Q: The target is a MerR family transcriptional regulator from Actinomycetota, possibly a single domain of it: MSSRRLGGTLEHQPQHLARPSSDQAVYGISVAAELLNVAPQTLRVYEARGLVEPSRTSGGTRRYSDDDLDRVRRIGELLAAGLNLAGVKLVLEMELETRRLRAELEEAHARLERERSSSTRSS

The starting binder is an antibody Fv, numbered sequentially along each chain: VH: QVQLVQSGAEVKKPGASVKVSCKASGYTFTNFLMNWMRQAPGQGLEWMGWIITSTGIATYADKFQGRVTFTLDTSISTAYMELSRLRSDDTAVYYCARSSPAGIQIPFDKWGQGTLVTVSS VL: DVVMTQSPLSLPVTLGQPASISCRSSQSLLASDGNYALHWYLQKPGQSPQLLIYLASNRAWGVPDRFSGSGSGTDFTLKISRVEAEDVGVYYCMQNIQPPITFGQGTKLEIK

How does it sit on the target?

A: Mostly through its heavy chain. Heavy-chain Asn31, Trp50, Ile52, Ser54 and Pro101 meet a helical stretch of the target from Arg73 to Ala81. Heavy-chain Ser100, Ile106 and Asp109 gather around the target's Leu36, Asn37 and Val38, while light-chain Asp33 rests against target Val45. All structures and binding effects described here are computed, not measured.

Q: With that design as the reference, what does a variant do with serine in place of heavy-chain Tyr27 and tyrosine in place of light-chain Asp33?

A: Predicted affinity is lower. In the reference, Tyr27 has no stable contact with the target, and Asp33 lies against target Val45. The variant cannot be placed reliably, so its contacts are unknown. A bulky ring might crowd the light-chain site, or Tyr27 might support its own loop.

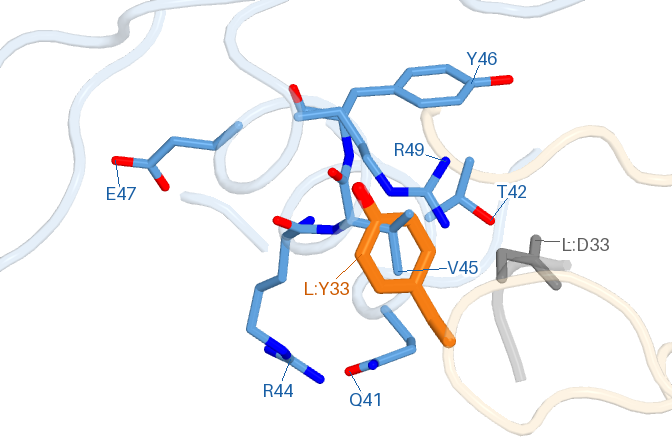
Tyrosine in place of light-chain Asp33, overlaid on the reference pose near target Thr42, Val45 and Tyr46, with the old side chain gray, the new one orange and target residues blue. Here and below, any dashes link polar atoms that lie close in one sampled model; some don't hold up in repeat predictions, and the text doesn't count them.

Q: What about tyrosine in place of heavy-chain Trp50 and asparagine in place of heavy-chain Asp109?

A: This variant is expected to be a weaker binder. Trp50 covers the target's Ala80 in the reference, and Asp109 hydrogen-bonds to target Asn37. No dependable pose emerges after the mutations. The smaller ring may cover less surface, and the neutral amide may accept a hydrogen bond less well, but their effects cannot be separated.

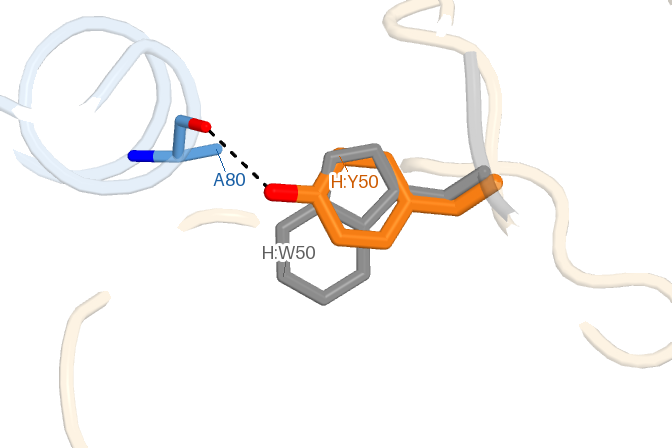
Tyrosine in place of heavy-chain Trp50, beside target Ala80.

Q: And threonine in place of heavy-chain Ser100, with tyrosine in place of light-chain Pro99?

A: The pair lowers predicted affinity. Ser100 hydrogen-bonds to the backbone of target Leu36 and sits against target Asn37, whereas Pro99 makes no lasting contact. How the variant binds is uncertain. Threonine's extra methyl could be awkward in a close fit, or losing proline could alter the light-chain loop.

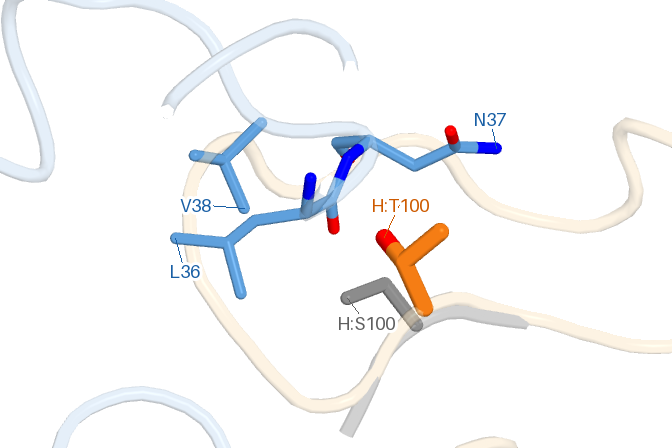
Threonine in place of heavy-chain Ser100, overlaid on the reference pose by target Leu36, Asn37 and Val38.

Q: What happens with histidine in place of heavy-chain Asn31 and valine in place of heavy-chain Pro101?

A: Predicted affinity is higher, and this variant becomes the reference. Asn31 only leans on the target's Arg73, while histidine keeps that contact and adds a hydrogen bond. Valine retains proline's contacts with target Arg73 and Glu77 but not Gly76. The new bond plausibly helps, since neutral histidine can accept one from arginine, though valine may also contribute.

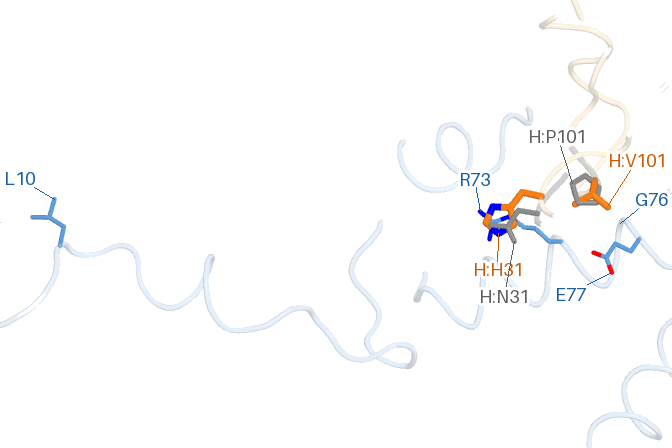
Valine in place of heavy-chain Pro101 and histidine in place of heavy-chain Asn31, near target Arg73, Gly76 and Glu77.

Q: How does alanine in place of heavy-chain His31 fare, alongside isoleucine in place of heavy-chain Ala102?

A: It is expected to be a much weaker binder. Alanine cannot form histidine's hydrogen bond to target Arg73. In the reference, Ala102 nestles among the target's Leu36, Val72 and Arg73, with its backbone bonded to target Tyr46. Isoleucine may be too large there, although the variant has no reliable pose to confirm it.

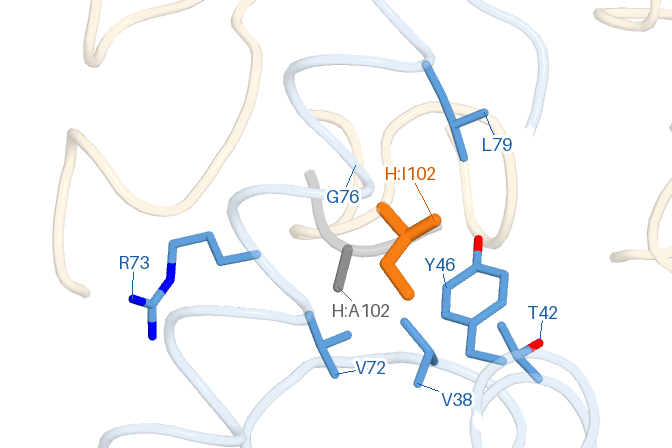
Isoleucine in place of heavy-chain Ala102, among target Tyr46, Val72, Arg73 and Gly76.

Q: What of leucine in place of light-chain Ser32 and aspartate in place of light-chain Tyr54?

A: The variant is expected to be a stronger binder, so both mutations carry forward. Ser32 only grazes the target's Arg49, whereas leucine settles against target Leu85, a hydrophobic pairing that may explain the gain. Position 54 has no stable target contact before or after, so its part is unexplained. The gain comes even though heavy-chain Ile106 and Asp109 both lose their contacts with target Asn37.

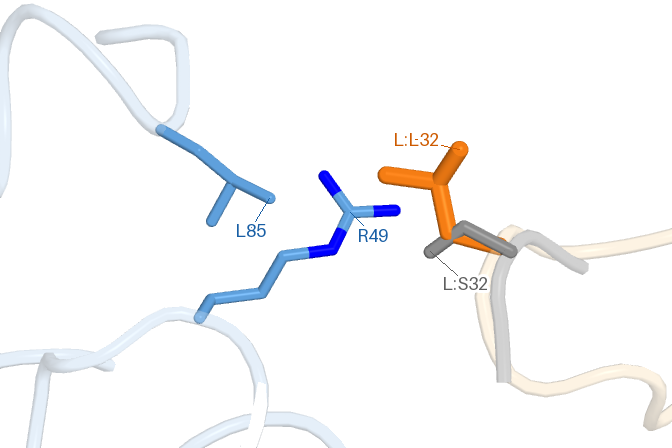
Leucine in place of light-chain Ser32, with target Arg49 and Leu85.

Q: And glutamine in place of heavy-chain Leu33, with serine in place of light-chain Asn35?

A: Predicted affinity is far lower. Leu33 sits against the target's Ala80, which glutamine scarcely reaches. Asn35 has a faint contact with target Gln41, and serine keeps none. Losing a nonpolar partner for the alanine's methyl group seems the likelier cause, but neither mutation appears alone.

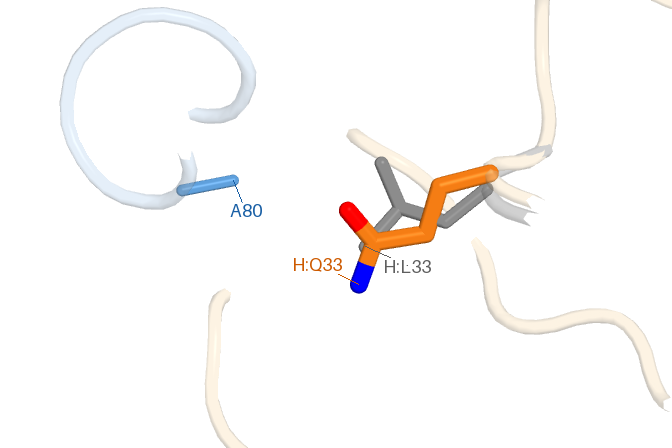
Glutamine in place of heavy-chain Leu33 near target Ala80, with the reference binder overlaid on the variant's pose.

Q: What comes of tyrosine in place of heavy-chain Phe32 and serine in place of heavy-chain Ile106?

A: Predicted affinity is higher, making this the new reference. Phenylalanine simply rests on the target's Asn37, while tyrosine, with its added hydroxyl, hydrogen-bonds to it. Serine gives up isoleucine's packing against target Val38 and only brushes that loop. Elsewhere, heavy-chain Asp109 regains its bond to target Asn37, and heavy-chain Ile104 gains contact with target Gly76. Better pairing of the asparagine's polar amide may outweigh the lost packing.

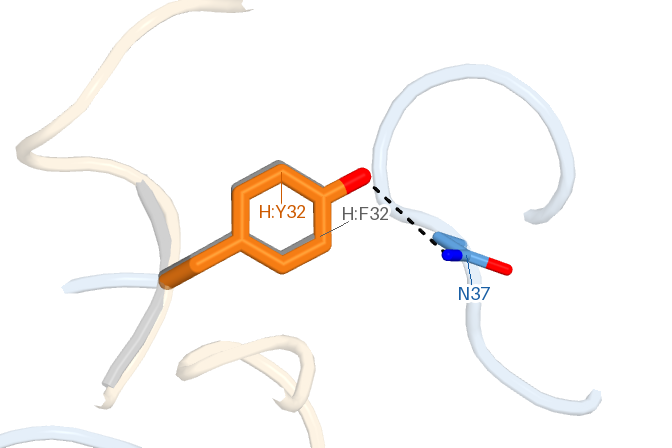
Tyrosine in place of heavy-chain Phe32, beside target Asn37.

Q: How about leucine in place of heavy-chain Ala102 and serine in place of heavy-chain Asp109?

A: A much weaker binder is expected. Leucine meets the target's Val38, Val72 and Gly76 instead of Leu36 and Arg73, and the backbone bond to target Tyr46 disappears. Serine loses aspartate's bond to target Asn37. The hydrogen bonds from heavy-chain Tyr32 and Ser100 also go, as does the contact between heavy-chain Ile104 and target Gly76. A larger residue at 102 may displace the loop, which would fit the isoleucine variant, but losing Asp109 could matter too.

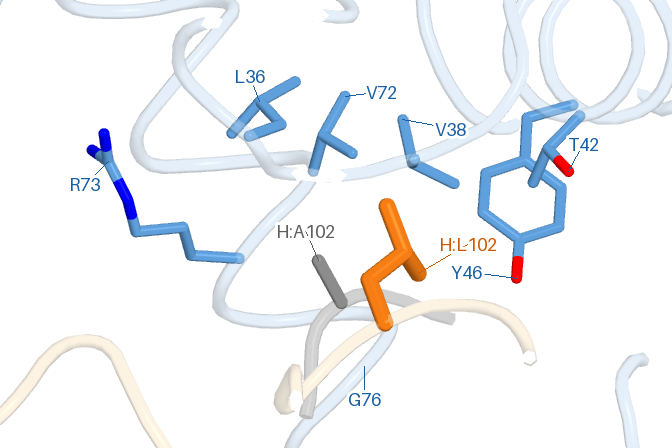
Leucine in place of heavy-chain Ala102, among target Leu36, Val38, Tyr46, Val72 and Gly76.

Q: What about methionine in place of heavy-chain Thr59 and leucine in place of light-chain Asp33?

A: Predicted affinity is about the same, and the reference stays. Either residue at 59 only skims the target's Ala80. In the current reference, Asp33 touches target Gln41 and Val45 and hydrogen-bonds to target Thr42. Leucine instead lies against target Val45 and Tyr46, while heavy-chain Ile104 loses contact with target Gly76. New nonpolar contact may roughly offset the losses.

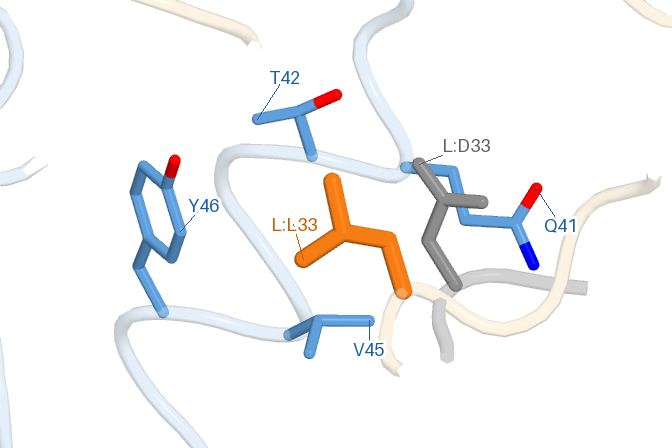
Leucine in place of light-chain Asp33, near target Gln41, Thr42, Val45 and Tyr46.

Q: And arginine in place of heavy-chain Ser54, with histidine in place of heavy-chain Ser106?

A: These leave predicted affinity essentially unchanged, and neither is kept. Arginine trades serine's hydrogen bond to target Glu77 for a salt bridge and packing, but brings its positive charge near target Arg74. Histidine reaches further than serine, meeting target Val38 and bonding to the backbone of target Ala39. Some nearby packing shifts, and heavy-chain Ala102 loses its backbone bond to target Tyr46. Gains and costs appear to cancel.

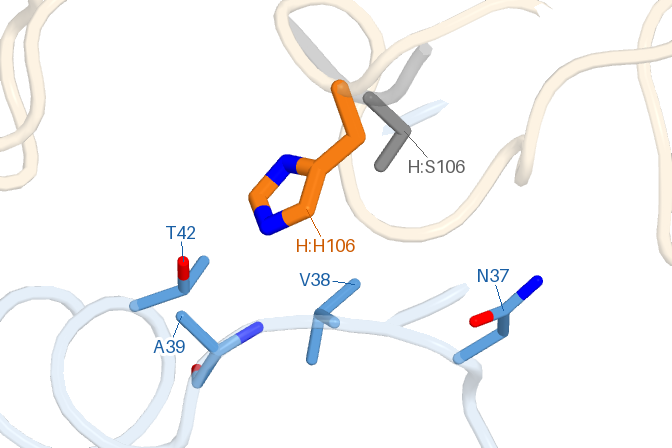
Histidine in place of heavy-chain Ser106, by target Asn37, Val38 and Ala39.

Q: What happens with glycine in place of heavy-chain His31 and proline in place of heavy-chain Val101?

A: Predicted affinity is much lower. Glycine loses both the packing and the hydrogen bond with target Arg73. Proline makes only glancing contact with the target's Arg73, Gly76 and Glu77. Heavy-chain Tyr32 also loses its bond to target Asn37, and heavy-chain Ile104 its contact with target Gly76. Proline does sit against this helix in the starting design, so its poor fit here may depend on its neighbours.

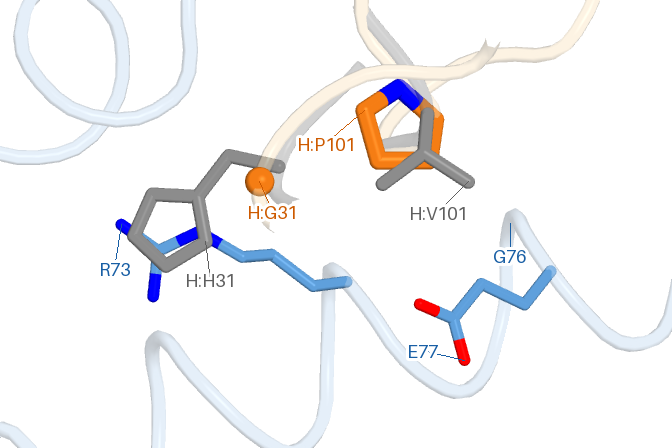
Proline in place of heavy-chain Val101 and glycine in place of heavy-chain His31, near target Arg73, Gly76 and Glu77.

Q: What of arginine in place of heavy-chain Ile52 and glutamate in place of light-chain Asp33?

A: This variant is expected to be a far weaker binder. Ile52 spans the target's Glu77, Ala80 and Ala81, and Asp33 bonds to target Thr42. With no trustworthy pose for the variant, the cause is uncertain. A long, charged arginine seems ill suited to the two alanines, and glutamate's extra length could disturb the hydrogen bond.

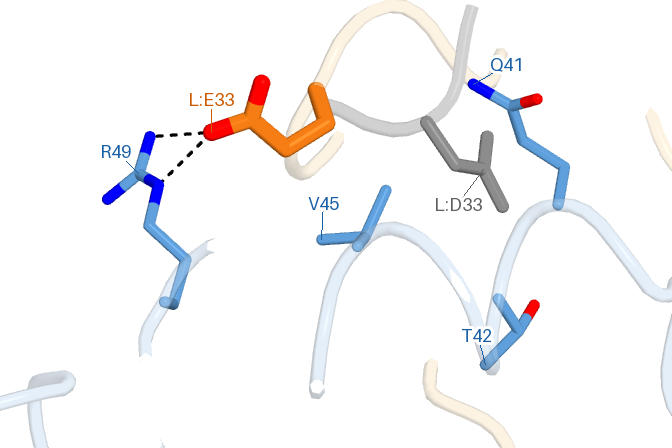
Glutamate in place of light-chain Asp33, with target Gln41, Thr42, Val45 and Arg49.

Q: And valine in place of heavy-chain Trp50, with tyrosine in place of heavy-chain Ser54?

A: Predicted affinity is far lower. In the reference, Trp50 covers target Ala80 and hydrogen-bonds to its backbone, while Ser54 bonds to target Glu77. The variant's placement is unresolved. Valine has neither tryptophan's broad ring nor its side-chain donor, and tyrosine may be too long to reproduce serine's bond.

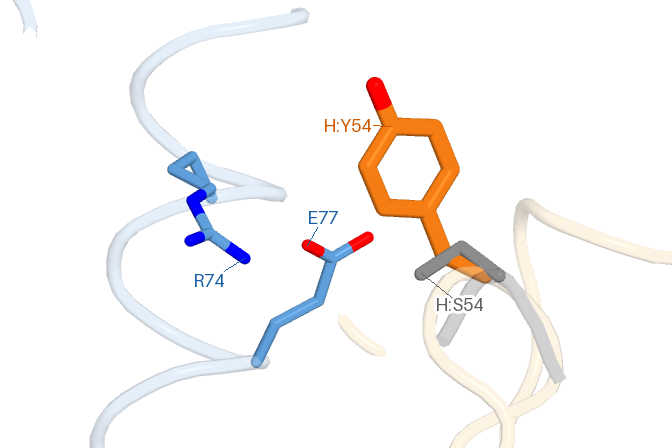
Tyrosine in place of heavy-chain Ser54, overlaid on the reference pose by target Arg74 and Glu77.

Q: Which design ranks best overall?

A: The one carrying heavy-chain His31, Tyr32, Val101 and Ser106 with light-chain Leu32 and Asp54. It is expected to be a much stronger binder than the start, and its interface is modelled with confidence. Its sequence is: VH: QVQLVQSGAEVKKPGASVKVSCKASGYTFTHYLMNWMRQAPGQGLEWMGWIITSTGIATYADKFQGRVTFTLDTSISTAYMELSRLRSDDTAVYYCARSSVAGIQSPFDKWGQGTLVTVSS VL: DVVMTQSPLSLPVTLGQPASISCRSSQSLLALDGNYALHWYLQKPGQSPQLLIDLASNRAWGVPDRFSGSGSGTDFTLKISRVEAEDVGVYYCMQNIQPPITFGQGTKLEIK

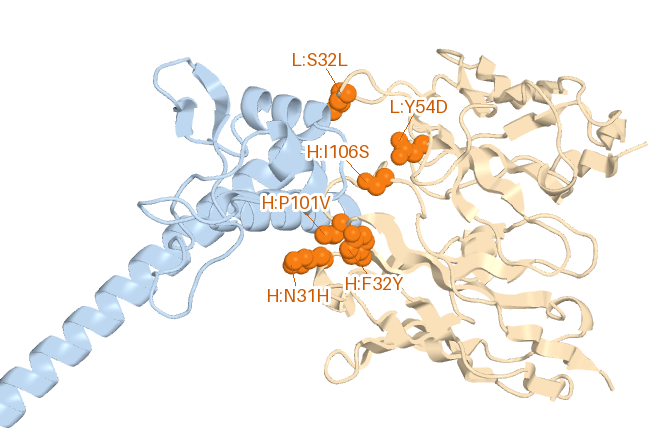
The whole final complex, with the target pale blue, the binder pale orange and side chains that differ from the start as orange spheres.

Q: What does this target want from a binder?

A: Along the target's Arg73 to Ala81 helix, the predictions favor hydrogen-bond partners for the charged residues: heavy-chain His31 for Arg73 and heavy-chain Ser54 for Glu77, with heavy-chain Val101 against both. Around target Ala80 they favor hydrophobic cover from heavy-chain Leu33, Trp50, Ile52 and Ile104.

At the target's Leu36 and Asn37, they favor hydrogen bonds from heavy-chain Tyr32, Ser100 and Asp109, with a small heavy-chain Ala102 whose backbone reaches target Tyr46. Light-chain Leu32 gives target Leu85 a nonpolar partner. Light-chain position 33 appears to accept aspartate or leucine.

They disfavor variants that enlarge heavy-chain position 102, strip the side chain from heavy-chain 31, shrink heavy-chain Trp50, or put polar or charged residues at heavy-chain 33 or 52. Because every variant pairs two mutations, each single-position preference remains an inference.